A phenylalanine sits in a loop crowded with charged side chains, with an aspartate on one side and an arginine on the other. That loop, a neighboring helix and nearby strands form the site on our target, a DUF5615 domain-containing protein from Geodermatophilaceae. The binder is a nanobody. None of these designs has been made or assayed, so every structure and outcome here is computed.

Target sequence: MKLLLDEMIGPRVAQELRSRGFDAIAVAERADFRAVPDDAVLDLARVDGRVVVTVNVGDFVRLHQRSLTEGRQHSGIVMVTGQAFPQNRGFIGALVTALTAAAETSSLPGPGEIVYLRSASD

Starting nanobody: EVQLVESGGGLVQPGGSLRLSCTASGMTGSILLMGWYRQAPGNQRELAATIYVNGYAKYADSVKGRFTISRDKNTVYLQMNSLKPEDTAVYYCHLYLSIRGGPSPDYWGQGTQVTVSS

Modelled complex:
Amino acid sequence: MKLLLDEMIGPRVAQELRSRGFDAIAVAERADFRAVPDDAVLDLARVDGRVVVTVNVGDFVRLHQRSLTEGRQHSGIVMVTGQAFPQNRGFIGALVTALTAAAETSSLPGPGEIVYLRSASD
Amino acid sequence: EVQLVESGGGLVQPGGSLRLSCTASGMTGSILLMGWYRQAPGNQRELAATIYVNGYAKYADSVKGRFTISRDKNTVYLQMNSLKPEDTAVYYCHLYLSIRGGPSPDYWGQGTQVTVSS
């Protein structure tokens, strides 16, 4: 299972996921990934077989809807809402825990699917 | 074995042009992106330009409008126009592969010297 974390999710989340044995890359970690338009990020993730993890729900919902219209299937998108994951001191820990749990329970999205990530405490 | 063969560097006067090329071979995966990094003496290697699998091209601010990156299959090109002395550096071809079922590796060329001097 391979993840690509959107630019607004810091590199520490990717580092923690990698320490747990997951193949995770954050856009923010690489000069060649930073400041790339979201549609290019989604295409890059699709070719690399990565599920995108994003806090930018609105933009990626629009891109998902566009993919349905154009018939170009992405490799999956995980939506991280501020309601489920407030960006406070616990954000990194909560996100890493929830992504790990989703991976272990096979709850991550398949091709062309979107999933709204649930907090592990819920 | 992945190999990157670079060419096109050299010595040129300010305002001149050079065209770099880099051909990748021996890949066991799909090219996700190719590009050029550069390193001047005493500096860290920095991104100059990258071209992505979907055709999007990204440039460092310092080269925008003067450099154009393009790709034809396994070959990436960097057209460098209006060259300035501050463009003097070793330019390294970069390749990022998508490998099914594994980590996506980076590969680097040996580097080609570009010198802009009167």

Numbering runs sequentially along each chain, not by an antibody scheme. At the start, the nanobody's CDR1 and CDR2 span the target's loop around Phe33 and the helix carrying Leu44, Val47 and Asp48. CDR3 reaches the target's Lys2, Arg30, Phe33 and Asp48. Each step makes substitutions in the best design so far and is compared with it.

## Step 1: L33F/S104E/D106I

In the binder, Leu33 rests against the target's Asp32 and Phe33, Ser104 hydrogen-bonds to Asp48, and Asp106 forms a salt bridge with Arg30. Changing all three is predicted to be strongly deleterious, and the starting design stays.

The pose shifts. The new phenylalanine keeps leucine's partners, but Glu104 finds no steady contact and Ile106 only grazes the target's Asp32. Losing the polar links from CDR3 is a plausible cause.

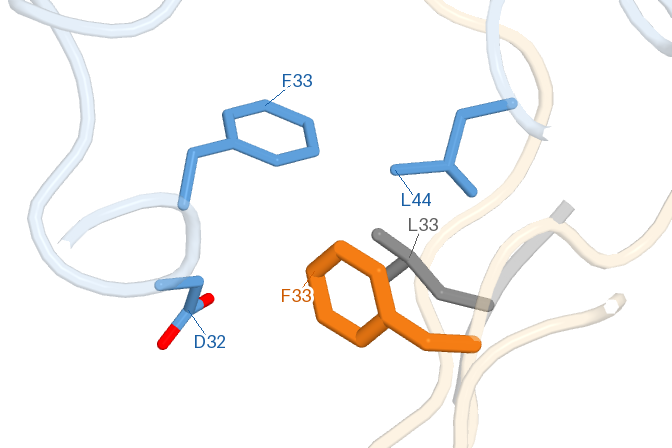
L33F beside the target's Asp32, Phe33 and Leu44, with the old side chain gray, the new one orange and the target's residues blue. In every panel, a dashed line is a polar contact in that particular model; the text follows the consensus of the predictions, so the two can differ.

## Step 2: Y52R/V53Q

Tyr52 in CDR2 lies against the target's Asp32, Val36 and Leu44 and hydrogen-bonds to the Asp32 backbone. Its neighbor Val53 touches the target's Val47. Computed binding falls sharply, so the pair is dropped.

The variant cannot be placed reliably. Both new side chains are polar and would face a largely hydrophobic patch, which probably repays little of the cost of shedding their water.

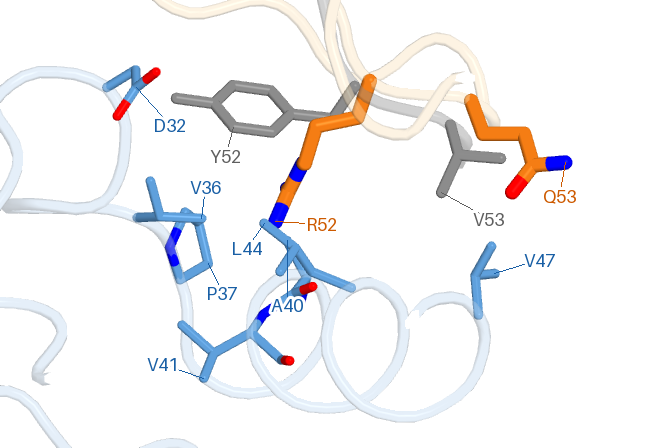
Y52R/V53Q laid onto the earlier pose, near the target's Asp32, Val36, Leu44 and Val47.

## Step 3: L32K/K58Y

The binder's Leu32 nestles against Leu44, Val47 and Asp48 on the target helix, while its Lys58 hydrogen-bonds to the backbone of the target's Ala31 and Arg34. This combination is predicted to be highly deleterious and is set aside.

No convincing complex emerges. Lysine at 32 would bring charge to a greasy spot, and tyrosine at 58 lacks the flexible reach of an amine toward backbone carbonyls. Either could be responsible.

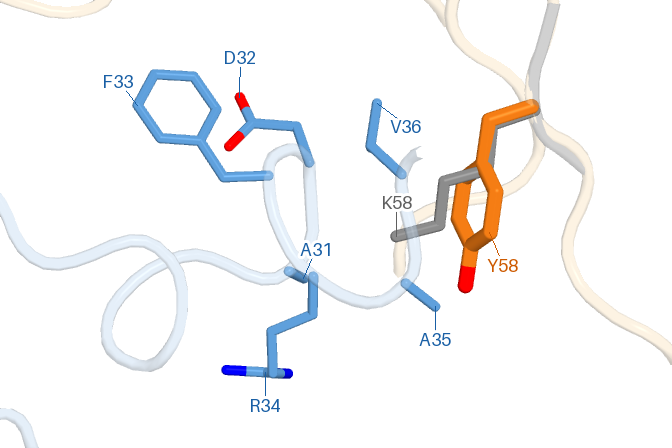
K58Y laid onto the earlier pose, beside the target loop from Ala31 to Val36.

## Step 4: S98D

Ser98 in CDR3 hydrogen-bonds to the target's Asp48 and to the backbone of its Val47. With aspartate there, computed binding goes down steeply, and serine stays.

Asp98 gains a salt bridge to the target's Lys2 but sits close to Asp48. Repulsion between the carboxylates likely outweighs the gain. The binder's Tyr52 and Asn54 also lose some packing.

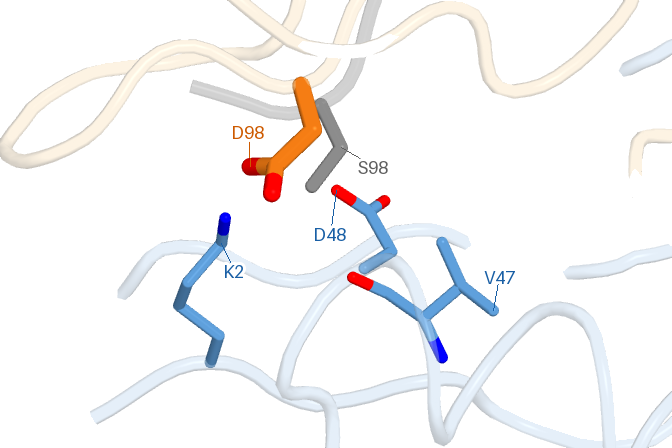
S98D with the target's Lys2, Val47 and Asp48.

## Step 5: S98V

The same serine, with its hydrogen bonds to the target's Val47 and Asp48, now becomes valine. The substitution is predicted to be neutral and is not carried forward.

Val98 leans on Asp48 without a hydrogen bond, and the binder's Tyr96 forms one to Asp48 instead. CDR2 loses the same packing as with S98D, which points to charge as the trouble there. Serine's hydroxyl appears replaceable.

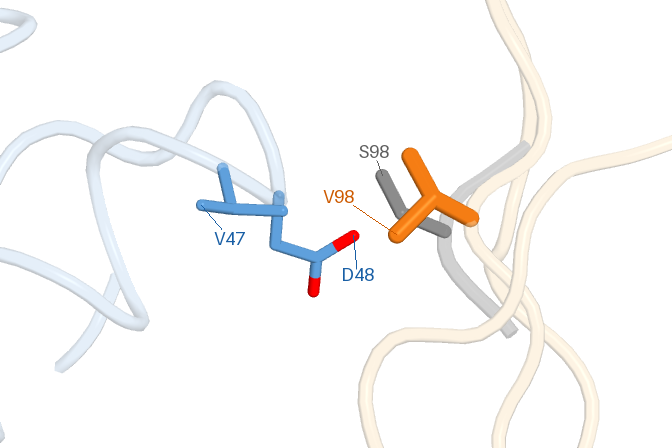
S98V with the target's Val47 and Asp48.

## Step 6: L32N/Y96D/G102Y

The binder's Leu32 touches the target helix, its Tyr96 lies against the target's Arg30 and Phe33, and the backbone of its Gly102 hydrogen-bonds to Lys2. The trio is predicted to be severely deleterious and is discarded.

The model finds no dependable pose. Trading both a leucine and an aromatic ring for short polar groups probably strips away too much hydrophobic contact, though replacing glycine could also disturb CDR3.

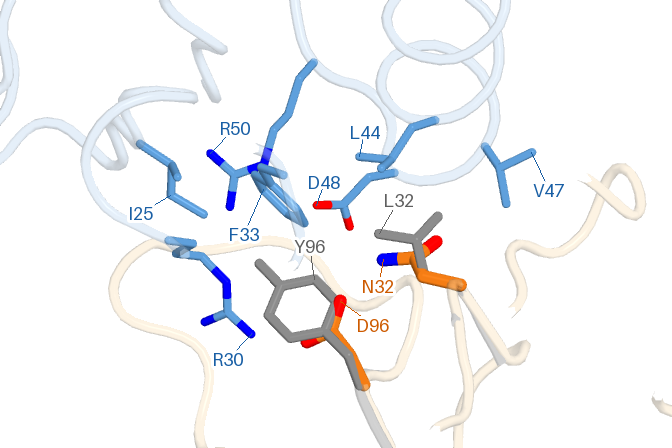
L32N/Y96D laid onto the earlier pose, near the target's Arg30, Phe33, Leu44, Val47 and Asp48.

## Step 7: L32F/S98Y/P103H

The binder's Leu32 and Ser98 both meet the target's Val47 and Asp48, while Pro103 just brushes its Asp23. Computed binding goes down, leaving the starting design in place.

The binder's Phe32 touches the target's Phe33 and Leu44 but gives up Val47 and Asp48. Tyr98 reaches the target's Ile25, Asp48 and Leu44 backbone, and His103 hydrogen-bonds to its Glu29. Despite these new contacts, the larger rings may fit the helix less well.

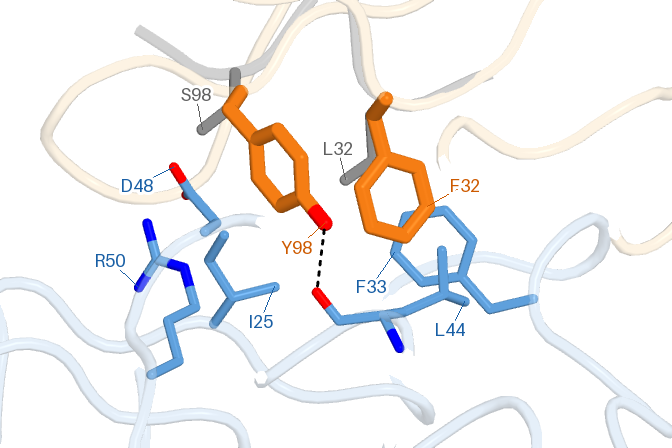
L32F/S98Y with the old binder laid onto the new pose, near the target's Ile25, Phe33, Leu44 and Asp48.

## Step 8: L33W

The binder's Leu33, which contacts the target's Asp32 and Phe33, becomes tryptophan. Computed binding hardly moves, and leucine is retained.

Trp33 extends to the target's Arg30 and Leu44 and hydrogen-bonds to Asp32, which the nanobody's framework now engages too. However, the binder's Tyr52 loses its packing against Asp32, and Tyr96 loses the target's Phe33. Gains and losses seem to cancel.

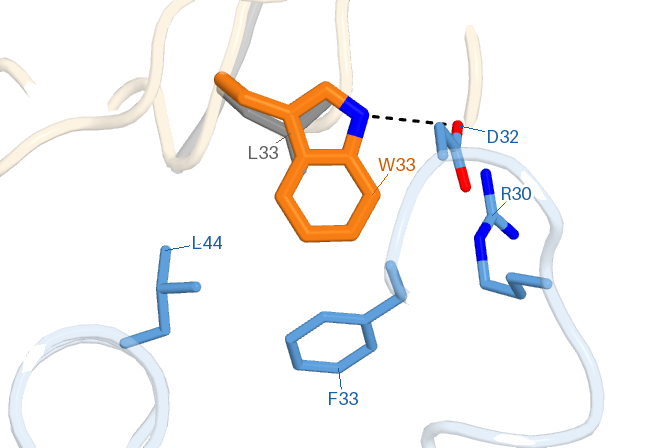
L33W among the target's Arg30, Asp32, Phe33 and Leu44.

## Step 9: Y52L

The binder's Tyr52 covers the target's Asp32, Val36 and Leu44, with a hydrogen bond to the Asp32 backbone. Leucine here is predicted to be beneficial, and this variant becomes the best design so far.

Leu52 keeps Val36 and Leu44 but lets go of Asp32, which the binder's Thr50 now touches. A compact hydrocarbon apparently suits this patch well enough to do without the hydrogen bond.

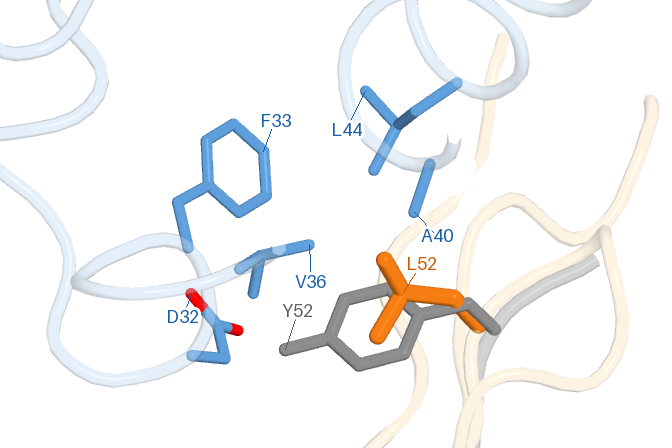
Y52L near the target's Asp32, Val36 and Leu44.

## Step 10: L52E/S98N

The newly installed Leu52 sits on the target's Val36 and Leu44, and the binder's Ser98 hydrogen-bonds to Asp48. Computed binding drops a long way, so neither substitution survives.

The pose becomes uncertain. Glutamate would put a negative charge against hydrophobic side chains and near the target's Asp32. That makes it the likelier culprit, although Asn98 may contribute.

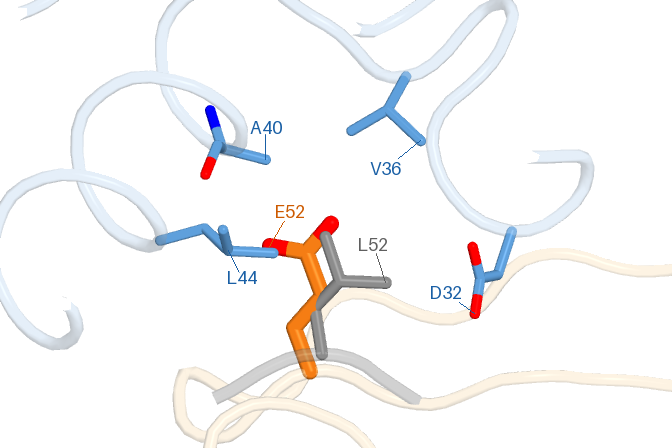
L52E laid onto the earlier pose, near the target's Asp32, Val36, Ala40 and Leu44.

## Step 11: L32I/Y96W/S98N

The binder's Leu32 contacts the target's Val47 and Asp48, its Tyr96 meets Arg30 and Phe33, and its Ser98 bonds to Asp48. Conservative as these substitutions look, together they are predicted to be strongly deleterious and are rejected.

Ile32 trades the target's Val47 for Leu44, Trp96 adds Ile25, and Asn98 bonds to the Val47 backbone instead of Asp48. The binder's Leu33 also slips off the target's Phe33. These modest rearrangements do not readily explain so large a loss.

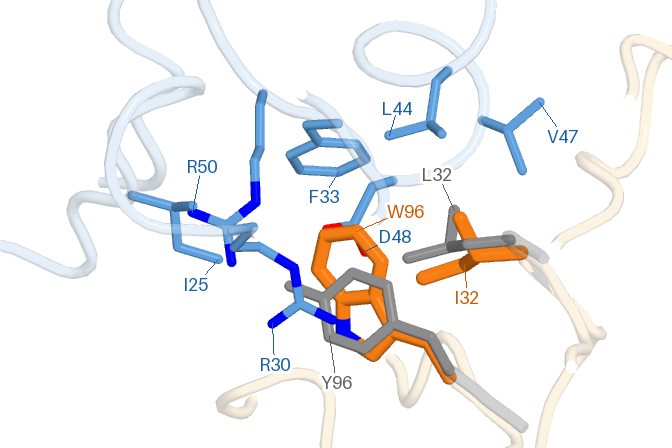
L32I/Y96W near the target's Ile25, Arg30, Phe33, Leu44, Val47 and Asp48.

## Step 12: T28I/S30D/L33S

In CDR1, Thr28 has no lasting contact, Ser30 skims the target's Val47, and Leu33 rests on the target's Asp32 and Phe33. Computed binding goes up, and all three substitutions join the best design so far.

Ser33 hydrogen-bonds to the target's Asp32, the binder's Asp30 settles against Val47, and Ile28 remains unengaged. The binder's Asp106 also no longer sits near Asp32, while Val53 takes over the target's Leu44 from Leu52. A hydroxyl partner and less repulsion may both help, but credit cannot be assigned to one substitution.

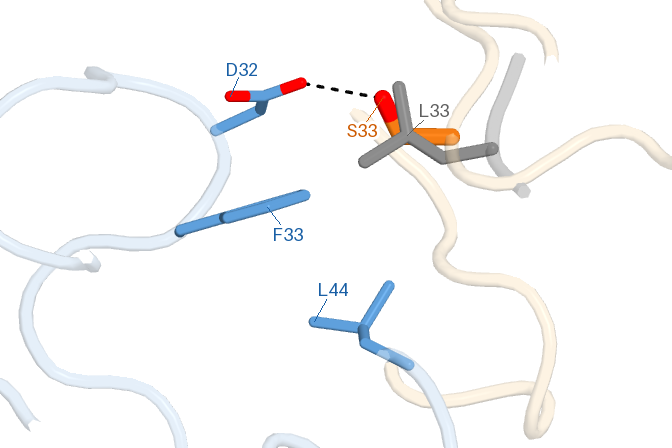
L33S with the target's Asp32, Phe33 and Leu44.

## Step 13: S33R/Y56S

The binder's Ser33 bonds to the target's Asp32, and its Tyr56 lies over the target's Val36 and Pro37. Replacing both is predicted to be very deleterious, so they stay.

No trustworthy pose results. Arginine might pair with Asp32, but it would also approach the target's Arg30, and serine cannot cover a valine and proline as a ring does. Size at 33 seems an incomplete explanation, since tryptophan was tolerated earlier.

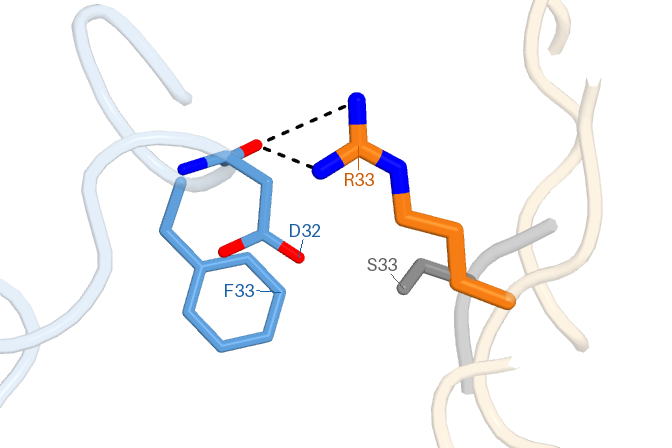
S33R with the target's Asp32 and Phe33.

## Step 14: Y96F/P105A

In CDR3, Tyr96 lies against the target's Arg30 and Phe33, whereas Pro105 makes no regular contact. The pair is predicted to be beneficial and is carried forward.

Phe96 keeps both partners and adds the target's Ile25, while Ala105 stays clear of the target. A ring without a hydroxyl may sit more comfortably in this nonpolar corner, or removing proline may let CDR3 relax.

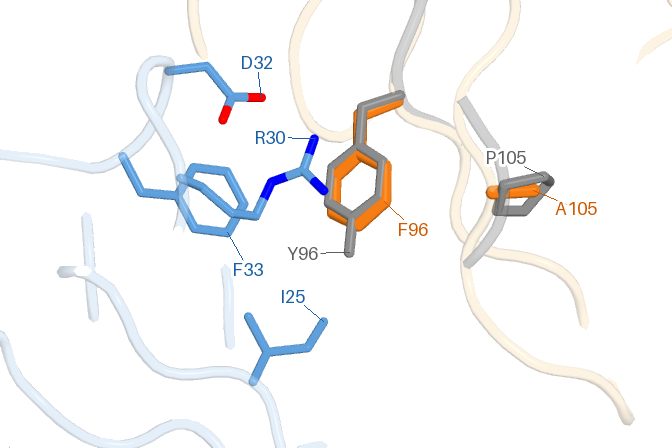
Y96F/P105A with the target's Ile25, Arg30, Asp32 and Phe33.

## Step 15: L32I/F96I/G102A

The binder's Leu32 touches the target's Leu44, Val47 and Asp48, its Phe96 spans Ile25, Arg30 and Phe33, and its Gly102 lightly meets Lys2. Computed binding goes down, and the set is left behind.

Ile32 exchanges Leu44 for the target's Phe33. Ile96 reaches the target's Asp32 and Phe33 but loses Ile25 and Arg30, and the binder's Ser33 parts from Asp32. A backbone hydrogen bond from Ala102 to Lys2 evidently does not compensate.

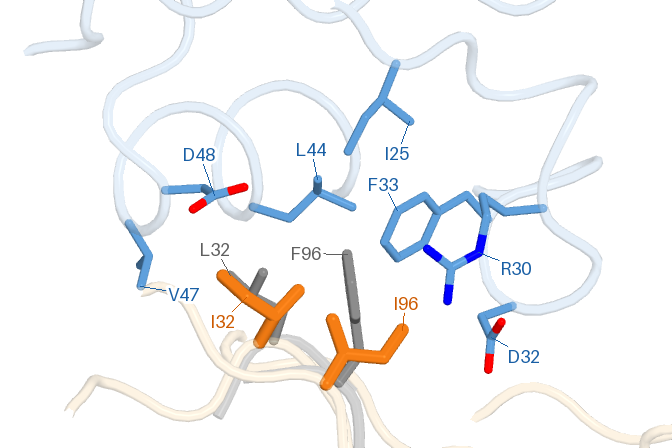
L32I/F96I near the target's Ile25, Arg30, Phe33, Leu44 and Val47.

## Step 16: S98H/D106Q

The binder's Ser98 hydrogen-bonds to the target's Asp48, and its Asp106 pairs with Arg30. These substitutions are predicted to be deleterious and are not adopted.

His98 preserves the bond to Asp48, but Gln106 makes only glancing contact with Arg30. The missing salt bridge is the simplest explanation, echoing step 1, though neither step isolates it.

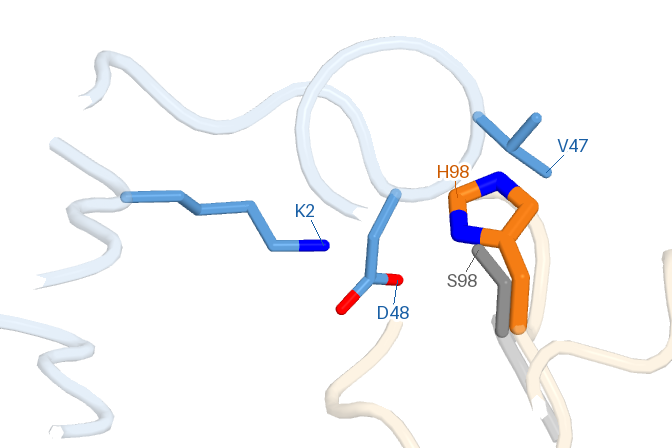
S98H with the target's Lys2, Val47 and Asp48.

## Step 17: D30S/L52Y

The binder's Asp30, against the target's Val47, and Leu52, against Val36, return to their starting identities. Computed binding goes down, so aspartate and leucine remain.

Ser30 has little hold on Val47. Tyr52 regains its bond to the target's Asp32 backbone, but the binder's Ser33 loses Asp32 altogether. Tyrosine and serine may compete for that residue, and the result agrees with step 9.

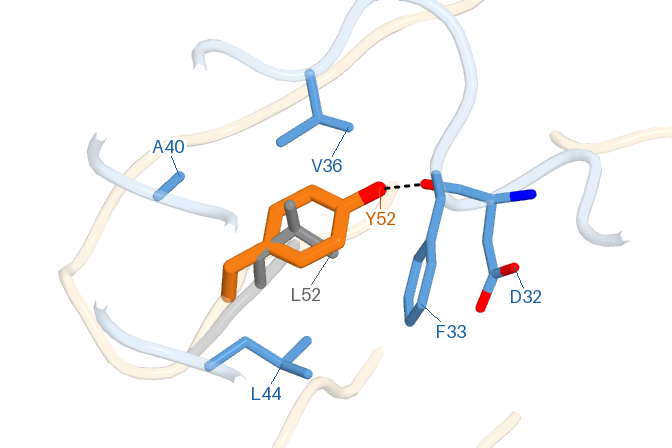
L52Y near the target's Asp32, Phe33 and Val36.

## Step 18: D30T/T50S/N54S

The binder's Asp30 touches the target's Val47, its Thr50 touches Asp32, and its Asn54 meets Ala40 and Asp43. A large fall in computed binding follows, and the variant is dropped.

Thr30 keeps Val47, but Ser50 nearly loses Asp32 and Ser54 retains only Ala40. The binder's Ser33 and Ser98 lose packing as well. Shortening side chains across CDR2 may loosen the whole fit.

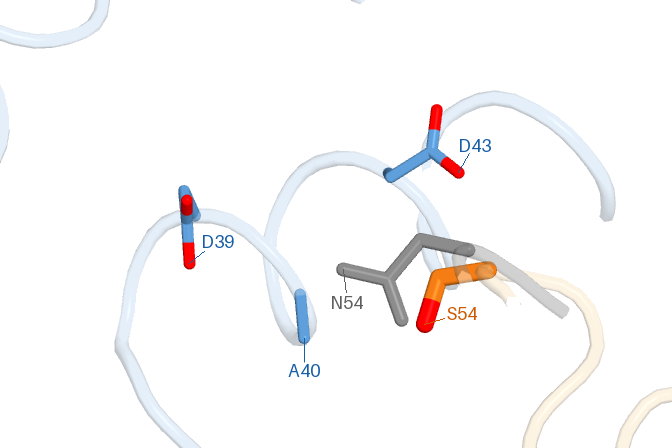
N54S with the target's Asp39, Ala40 and Asp43.

## What this target wants

The best design overall comes from step 14 and carries T28I/S30D/L33S/Y52L/Y96F/P105A. Its predicted binding is far better than the starting nanobody's, and its modelled interface is confident.

Final nanobody: EVQLVESGGGLVQPGGSLRLSCTASGMIGDILSMGWYRQAPGNQRELAATILVNGYAKYADSVKGRFTISRDKNTVYLQMNSLKPEDTAVYYCHLFLSIRGGPSADYWGQGTQVTVSS

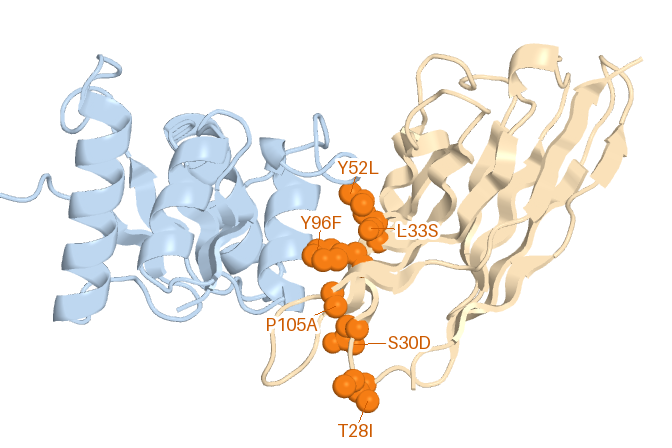
The final complex, with the target pale blue, the binder pale orange and side chains that differ from the start as orange spheres.

The predictions favor well-fitted hydrophobic side chains at the core. Binder Leu32 and Val53 cover the target's Leu44 and Val47, Leu52 and Tyr56 cover Val36, and Phe96 lies across the target's Ile25, Arg30 and Phe33. Leucine at 52 has the cleanest support, since it improves computed binding alone. Most other preferences are inferred from combined substitutions.

Around that core, the predictions favor polar partners: binder Ser33 for the target's Asp32, Ser98 and Ser104 for Asp48, Asp106 for Arg30, and Lys58 for the loop backbone. The binder's Thr50 and Asn54 also look worth keeping at full length.

Above all, they disfavor a negative charge at binder position 98, beside the target's Asp48. Variants with charged or strongly polar residues at binder positions 32, 52 or 96 also fare badly, and extra bulk brings no predicted gain simply by touching more of the target.